# Designing a minibinder for ATP synthase subunit epsilon

A phenylalanine on a β-strand stands at the centre of this site, among methionine, isoleucine and leucine side chains, with an aspartate to one side. The target is F0F1 ATP synthase subunit epsilon from an Alphaproteobacteria bacterium, and the 84-residue binder meets it with its first and third helices.

Target: MTKLQFELVSPEGSVLSAQVDSVRVPSSEGEFGALARHSPLMAIIATARDADSPVILEVSNDGTISQYQIEGGFVDVTPLSVSVLATQITKL

Starting binder: NRKELKKRLKLFEKFLKGEMKKLKKIQKGELDAEEYMKESEKTKKELEEMMKTASPEEYTILFLIREAIIIGQERVLELMKENQ

A model of the two together, with the target as the first chain:
């Protein structure tokens, strides 16, 4: 299984930099999954409507799902990498 | 503060959509890649100066814009190599 490089970054620094299997991204145009060899794209991260409707990023690696609550930002996808840059990131 | 953040994020969204449009034009040969690199570097430097005195709210949005410019520049450099 081909891994992709995942970068999760806030203004305070890098939160995660790792090789992972996939990332599920909550974009403003809909949720999508990024795997290795995904075509290049840039997308706006969905914005939470309120505190009761958080925006969740999911990272899958070796059968384990990790979840992060994120606020405002964007994602950059290439065939080998996914970079999520957000104003605030909290691991759940 | 959430209302203000949403306002600032809409401005960033407009900026990003403009940048994506420019990248598509460069790929089609409809916009000069070297001119894009020159203008984006100037904008990046201006943003870096603003970030030195920015409030926390301003800094967060300027950070996103700067990172988007860097990523866009990387994409253009790759396109310039492919169009040799």
């Amino acid at each position: 299984m081909t891994k992709l490089q995942f970068e999760l970054v806030s203004p305070e620094g890098s939160v995660l930099s790792a090789q992972v299997d996939s990332v599920r991204v909550p974009s403003s145009e809909g949720e999508f999954g990024a795997l290795a060899r995904h075509s290049p794209l840039m997308a706006i991260i969905a914005t939470a409507r309120d505190a009761d409707s958080p925006v969740i990023l999911e990272v899958s690696n070796d059968g384990t799902i990790s979840q992060y609550q994120i606020e405002g930002g964007f994602v950059d996808v290439t065939p080998l990498s996914v970079s999520v840059l957000a104003t605030q990131i909290t691991k759940l | 503060n959430r209302k203000e953040l949403k306002k600032r994020l809409k401005l960033f969204e407009k900026f990003l959509k403009g940048e994506m449009k420019k990248l598509k034009k460069i790929q089609k040969g409809e916009l000069d890649a070297e001119e894009y690199m020159k203008e984006s570097e100037k904008t990046k430097k201006e943003l870096e100066e603003m970030m030195k005195t920015a409030s926390p709210e301003e800094y967060t949005i300027l950070f996103l814009i700067r990172e988007a410019i860097i990523i866009g520049q990387e994409r253009v450099l790759e396109l310039m190599k492919e169009n040799q």

All structures and outcomes here are computed predictions, not measurements. Mutations are always in the binder. Each variant is compared with the parent, the best design so far, and its mutations are kept only if it becomes the new parent.

## Around the target's Asp76 and Met42

Problem: A variant has glutamine in place of Met50, valine in place of Thr60 and glutamate in place of Arg75. Met50 has no steady contact, Thr60 touches the target's Thr87, and Arg75 forms a salt bridge with its Asp76 and a hydrogen bond to its Val77 backbone. Is binding tightened or loosened?

Solution: Greatly loosened, by the look of the prediction, which yields no reliable pose. Glutamate would probably repel Asp76, though the other mutations may contribute.

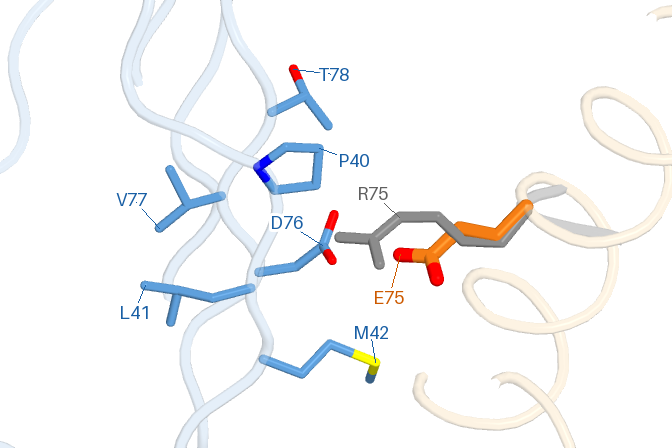
Glutamate in place of Arg75, laid onto the parent's pose near the target's Asp76 and Val77, with the old side chain gray, the new one orange and target residues blue. Dashes in these pictures mark polar contacts in a single prediction; the text follows the consensus of the predictions, so the two can differ.

Problem: Leu16 rests on the target's Ile44 and Phe74. With isoleucine in its place, would binding suffer?

Solution: Yes, predicted binding suffers, and the binder cannot be placed with confidence. Isoleucine branches close to the backbone, which may fit this surface poorly.

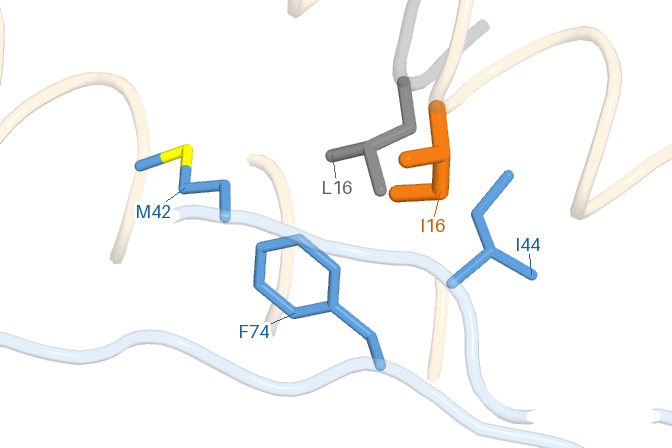
Isoleucine in place of Leu16, by the target's Met42, Ile44 and Phe74.

Problem: Met20 lies against the target's Met42. True or false: tyrosine in its place strengthens binding.

Solution: False; predicted binding gets much weaker, with no trustworthy pose. A rigid ring may not fit where flexible methionine does.

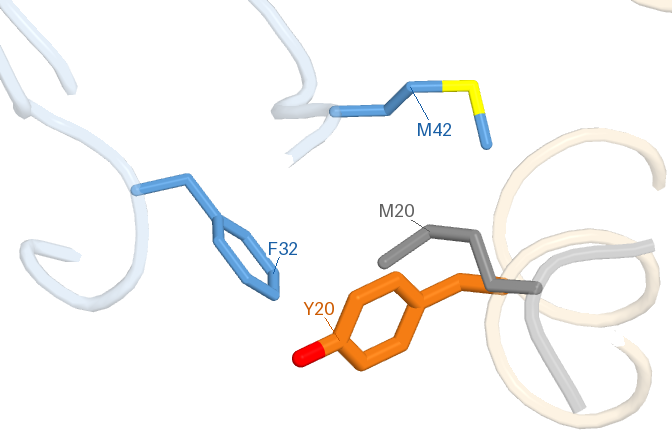
Tyrosine in place of Met20, by the target's Phe32 and Met42.

Problem: What happens to binding with phenylalanine in place of Leu16, which touches the target's Ile44 and Phe74?

Solution: Predicted binding goes up, and this variant becomes the parent. The ring keeps both contacts and also reaches the target's Met42 and Ala43, apparently covering the hydrophobic patch more fully.

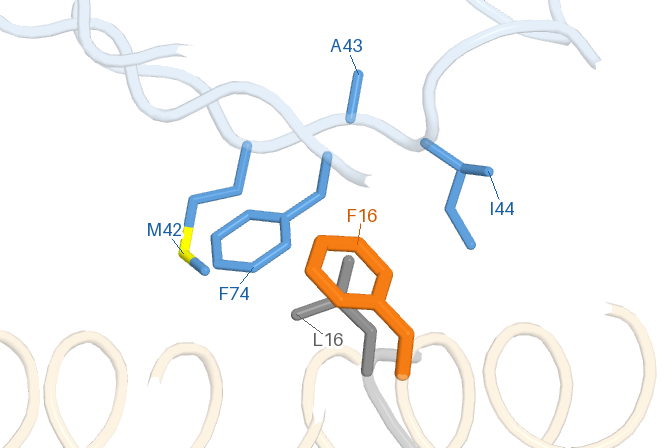
Phenylalanine in place of Leu16, by the target's Met42, Ala43, Ile44 and Phe74.

## Across the face of the sheet

Problem: Predict how complex formation responds to valine in place of Glu13, leucine in place of Phe16 and phenylalanine in place of Thr60. On the target, Glu13 touches Ile44, Phe16 covers Met42, Ala43, Ile44 and Phe74, and Thr60 meets Pro11 and Thr87.

Solution: It is predicted to be strongly disfavoured, and no dependable pose emerges. Leucine undoes the previous gain, and a ring at 60 may crowd the target, but their effects cannot be separated.

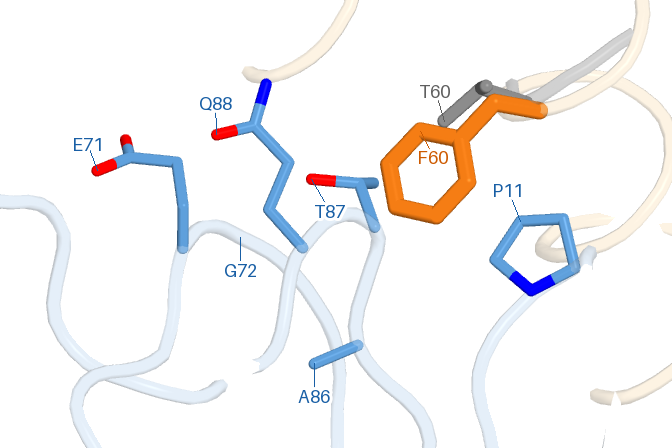
Phenylalanine in place of Thr60, laid onto the parent's pose near the target's Pro11 and Thr87.

Problem: Ala68 touches the target's Phe74. With phenylalanine in its place, is binding tightened or loosened?

Solution: Tightened, according to the model, giving a new parent. The ring contacts the target's Met42 as well as Phe74, probably filling space that alanine leaves empty.

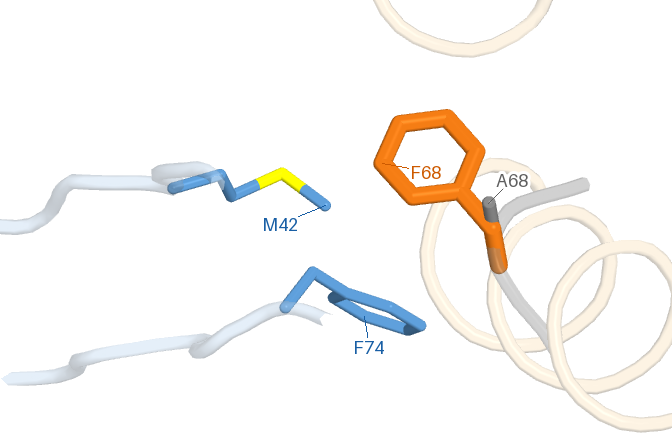
Phenylalanine in place of Ala68, by the target's Met42 and Phe74.

Problem: Gly18 has no steady contact, while Glu67 lies on the target's Phe74 and Leu85. Would binding suffer with glutamate in place of Gly18 and serine in place of Glu67?

Solution: No, predicted binding improves, and the parent takes both mutations. Glu18 makes no steady contact, and Ser67 keeps Phe74. Removing a charge from a hydrophobic surface may help, as may replacing a helical glycine; neither is tested alone.

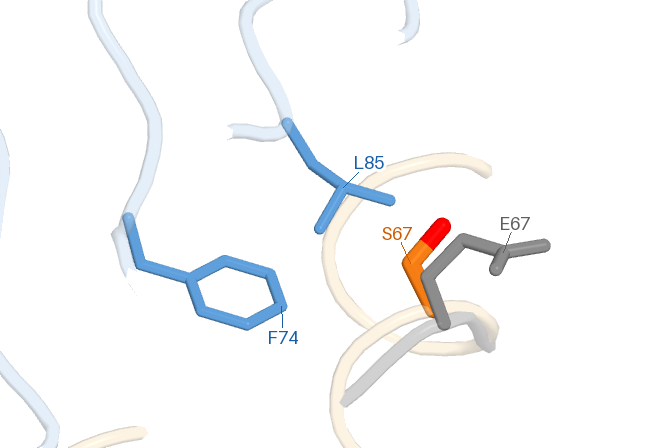
Serine in place of Glu67, by the target's Phe74 and Leu85.

## The rim and the first helix

Problem: Arg2 grazes the target's Ala48, Arg49 and Asp50, while Glu49 and Ile61 of the binder have no steady contact. True or false: lysine in place of Arg2, lysine in place of Glu49 and alanine in place of Ile61 together strengthen binding.

Solution: False; modelled binding gets weaker. None of the new residues touches the target steadily, and so small a change in contacts explains little.

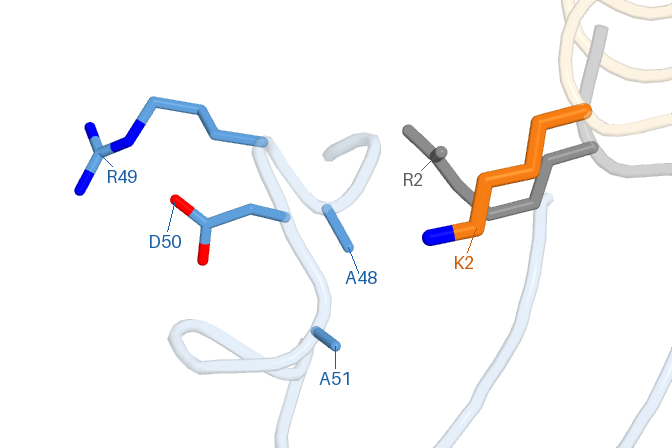
Lysine in place of Arg2, by the target's Ala48, Arg49 and Asp50.

Problem: Ile71 sits against the target's Phe74 and Asp76. What happens to binding with arginine in its place?

Solution: It is expected to stay put, so the parent stands. Arginine keeps both contacts, adding a salt bridge to Asp76 and a hydrogen bond to the target's Ser83. The cost of shedding water may offset these gains.

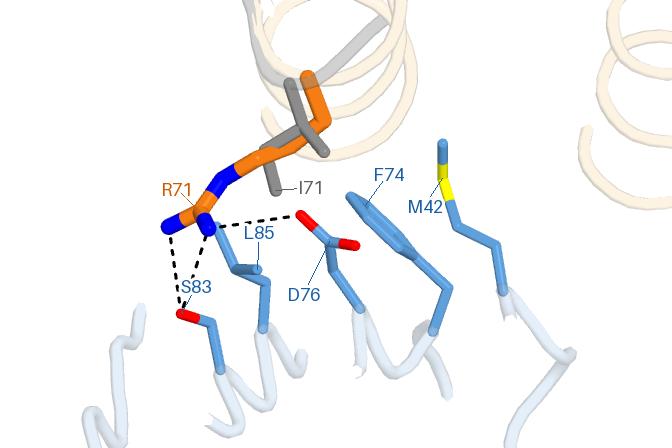
Arginine in place of Ile71, by the target's Phe74, Asp76 and Ser83.

Problem: Leu5 brushes the target's Glu71 and Thr87, and Phe16 covers its Met42, Ala43, Ile44 and Phe74. Predict how asparagine in place of Leu5, with isoleucine in place of Phe16, affects complex formation.

Solution: It is predicted to be disfavoured. Asn5 makes no steady contact, and Ile16 retains only Ile44. Other contacts shift, suggesting that the binder settles differently.

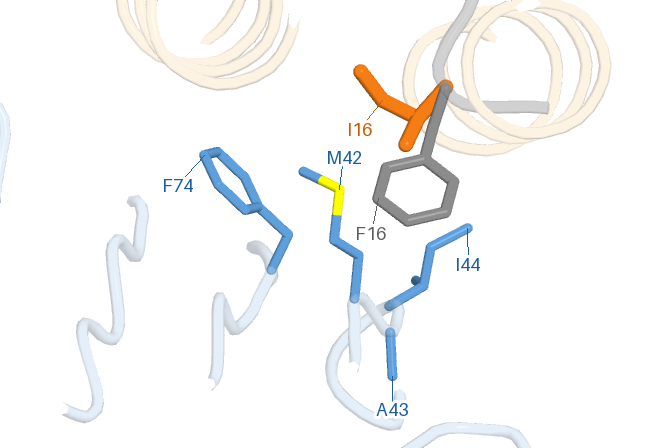
Isoleucine in place of Phe16, by the target's Met42, Ala43, Ile44 and Phe74.

Problem: With only isoleucine in place of Phe16, on that same patch, is binding tightened or loosened?

Solution: Loosened, judging by the model, so this mutation alone is enough to hurt. Ile16 again holds only the target's Ile44, and the binder's Tyr59 and Phe63 lose the target's Pro11 and Val9 respectively. The ring's reach seems to matter.

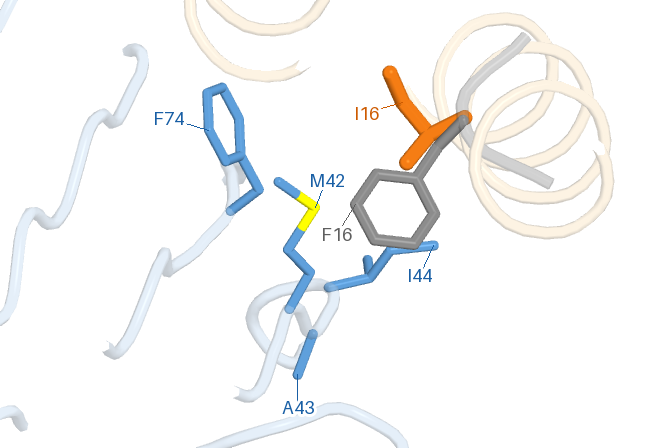
Isoleucine alone in place of Phe16, by the target's Met42, Ala43, Ile44 and Phe74.

## Around the target's Pro11 and Thr87

Problem: Phe63 nestles against the target's Val9, Ser10, Pro11 and Leu85. Would binding suffer with arginine in its place?

Solution: Yes, predicted binding suffers badly, leaving no credible pose. A charged, flexible chain probably cannot replace a ring on this largely nonpolar surface.

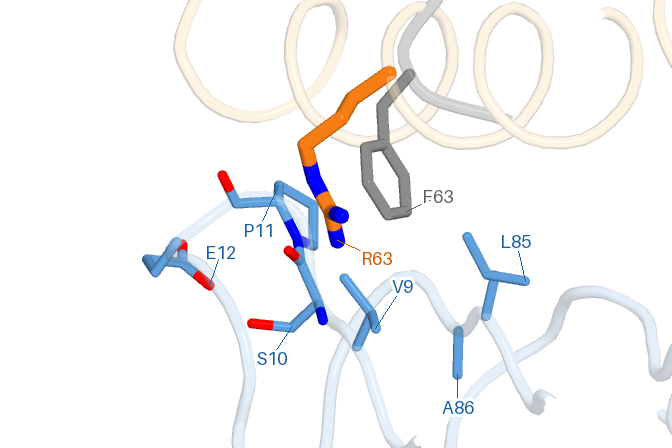
Arginine in place of Phe63, laid onto the parent's pose near the target's Val9, Pro11 and Leu85.

Problem: Thr60 touches the target's Thr87, whereas Tyr36 and Leu79 have no steady contact. True or false: tryptophan in place of Tyr36, alanine in place of Thr60 and phenylalanine in place of Leu79 together strengthen binding.

Solution: True, computed binding improves, and this is the new parent. Ala60 keeps Thr87, neither new ring contacts the target steadily, and the binder's Leu64 gains the target's Ala86. Alanine may allow a closer approach, but the credit belongs to the set.

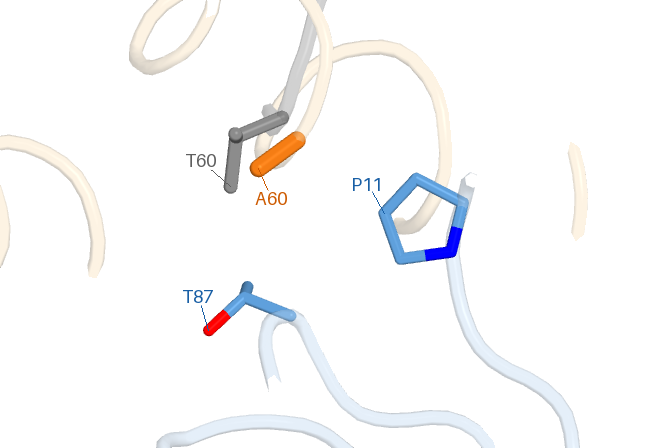
Alanine in place of Thr60, by the target's Pro11 and Thr87.

Problem: What happens to binding with glutamate in place of Lys3, lysine in place of Glu13 and threonine in place of Ala60? Lys3 has no steady contact, Glu13 touches the target's Ile44, and Ala60 its Thr87.

Solution: Predicted binding goes down. Glu3 makes no steady contact, Lys13 only skims Ile44, and Thr60 keeps Thr87. The binder's Leu5 gains the target's Glu71, while its Leu64 loses Ala86. Looser packing may be responsible, but no single mutation can be blamed.

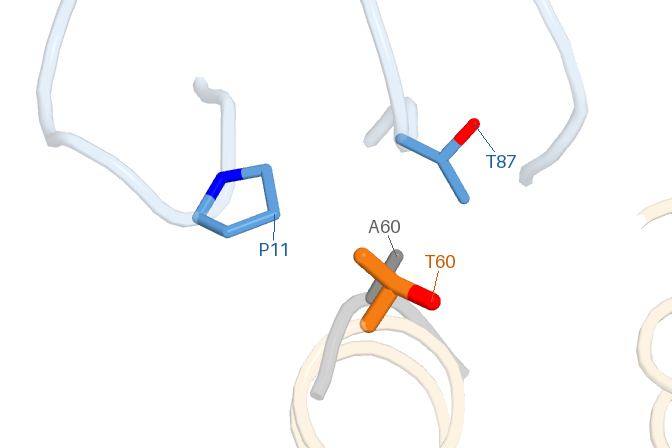
Threonine in place of Ala60, by the target's Pro11 and Thr87.

Problem: Ala60 rests on the target's Thr87, which Ile61 only brushes. Predict the effect on complex formation of glutamine in place of Ala60 and serine in place of Ile61.

Solution: It is predicted to be essentially unaffected, and the parent stays. Gln60 keeps Thr87, Ser61 has no steady contact, and the binder's Leu64 loses the target's Leu85 and Ala86. Position 60 apparently need not be tiny.

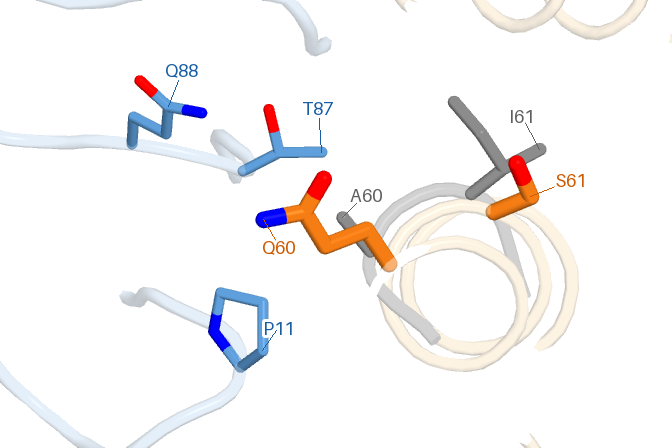
Glutamine in place of Ala60 and serine in place of Ile61, by the target's Pro11, Thr87 and Gln88.

Problem: Leu64 spans the target's Gly73, Phe74, Leu85, Ala86 and Thr87. With isoleucine in its place, is binding tightened or loosened?

Solution: Seemingly neither, in the model, so leucine stays. Isoleucine touches the same residues, suggesting that either shape fits.

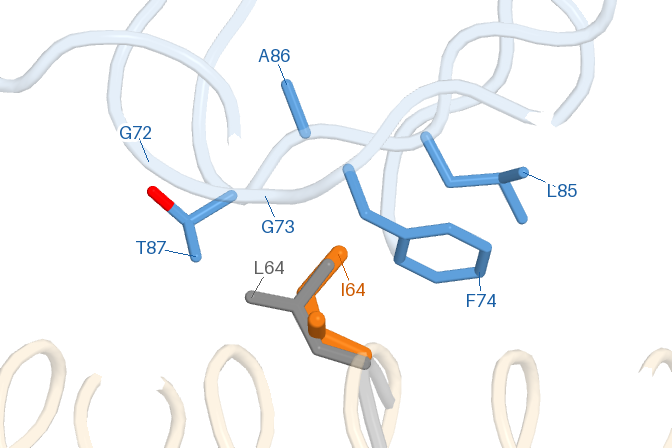
Isoleucine in place of Leu64, by the target's Gly73, Phe74, Leu85, Ala86 and Thr87.

Problem: Would binding suffer with leucine in place of Phe63, which covers the target's Val9, Ser10, Pro11 and Leu85?

Solution: Yes, it is predicted to suffer greatly. Leucine holds only Pro11, which the binder's Tyr59 loses. Hydrophobicity alone seems insufficient without the ring's breadth.

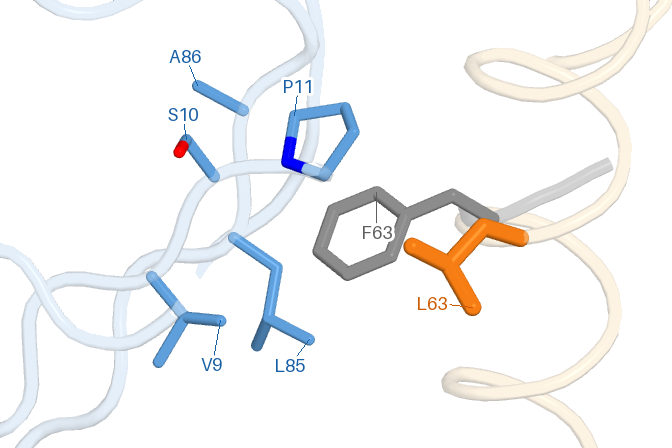
Leucine in place of Phe63, by the target's Val9, Ser10, Pro11 and Leu85.

## The whole interface

The best design carries Phe16, Glu18, Trp36, Ala60, Ser67, Phe68 and Phe79. It is predicted to bind far better than the start, with a confidently modelled interface.

Final binder: NRKELKKRLKLFEKFFKEEMKKLKKIQKGELDAEEWMKESEKTKKELEEMMKTASPEEYAILFLIRSFIIIGQERVLEFMKENQ

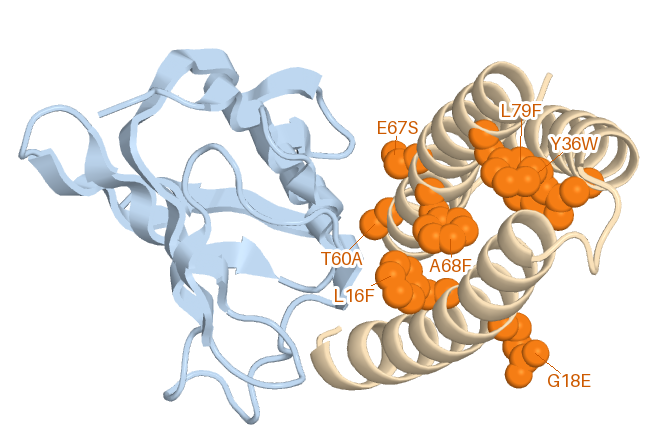
The final complex, with the target pale blue, the binder pale orange and side chains that differ from the start as orange spheres.

The predictions favour phenylalanine at binder positions 16 and 68, over the target's Met42 and Phe74, and at 63, against its Val9, Pro11 and Leu85. Leucine or isoleucine serves at 64, and isoleucine or arginine at 71. They also favour keeping the binder's Met20 by the target's Met42 and its Arg75 paired with Asp76, although Arg75 is changed only alongside other residues. Support for alanine at 60 and serine at 67 likewise comes from combined mutations.

The predictions argue against leucine or isoleucine at 16, leucine or arginine at 63 and tyrosine at 20 and, less certainly, against an acid at 75 or a ring at 60.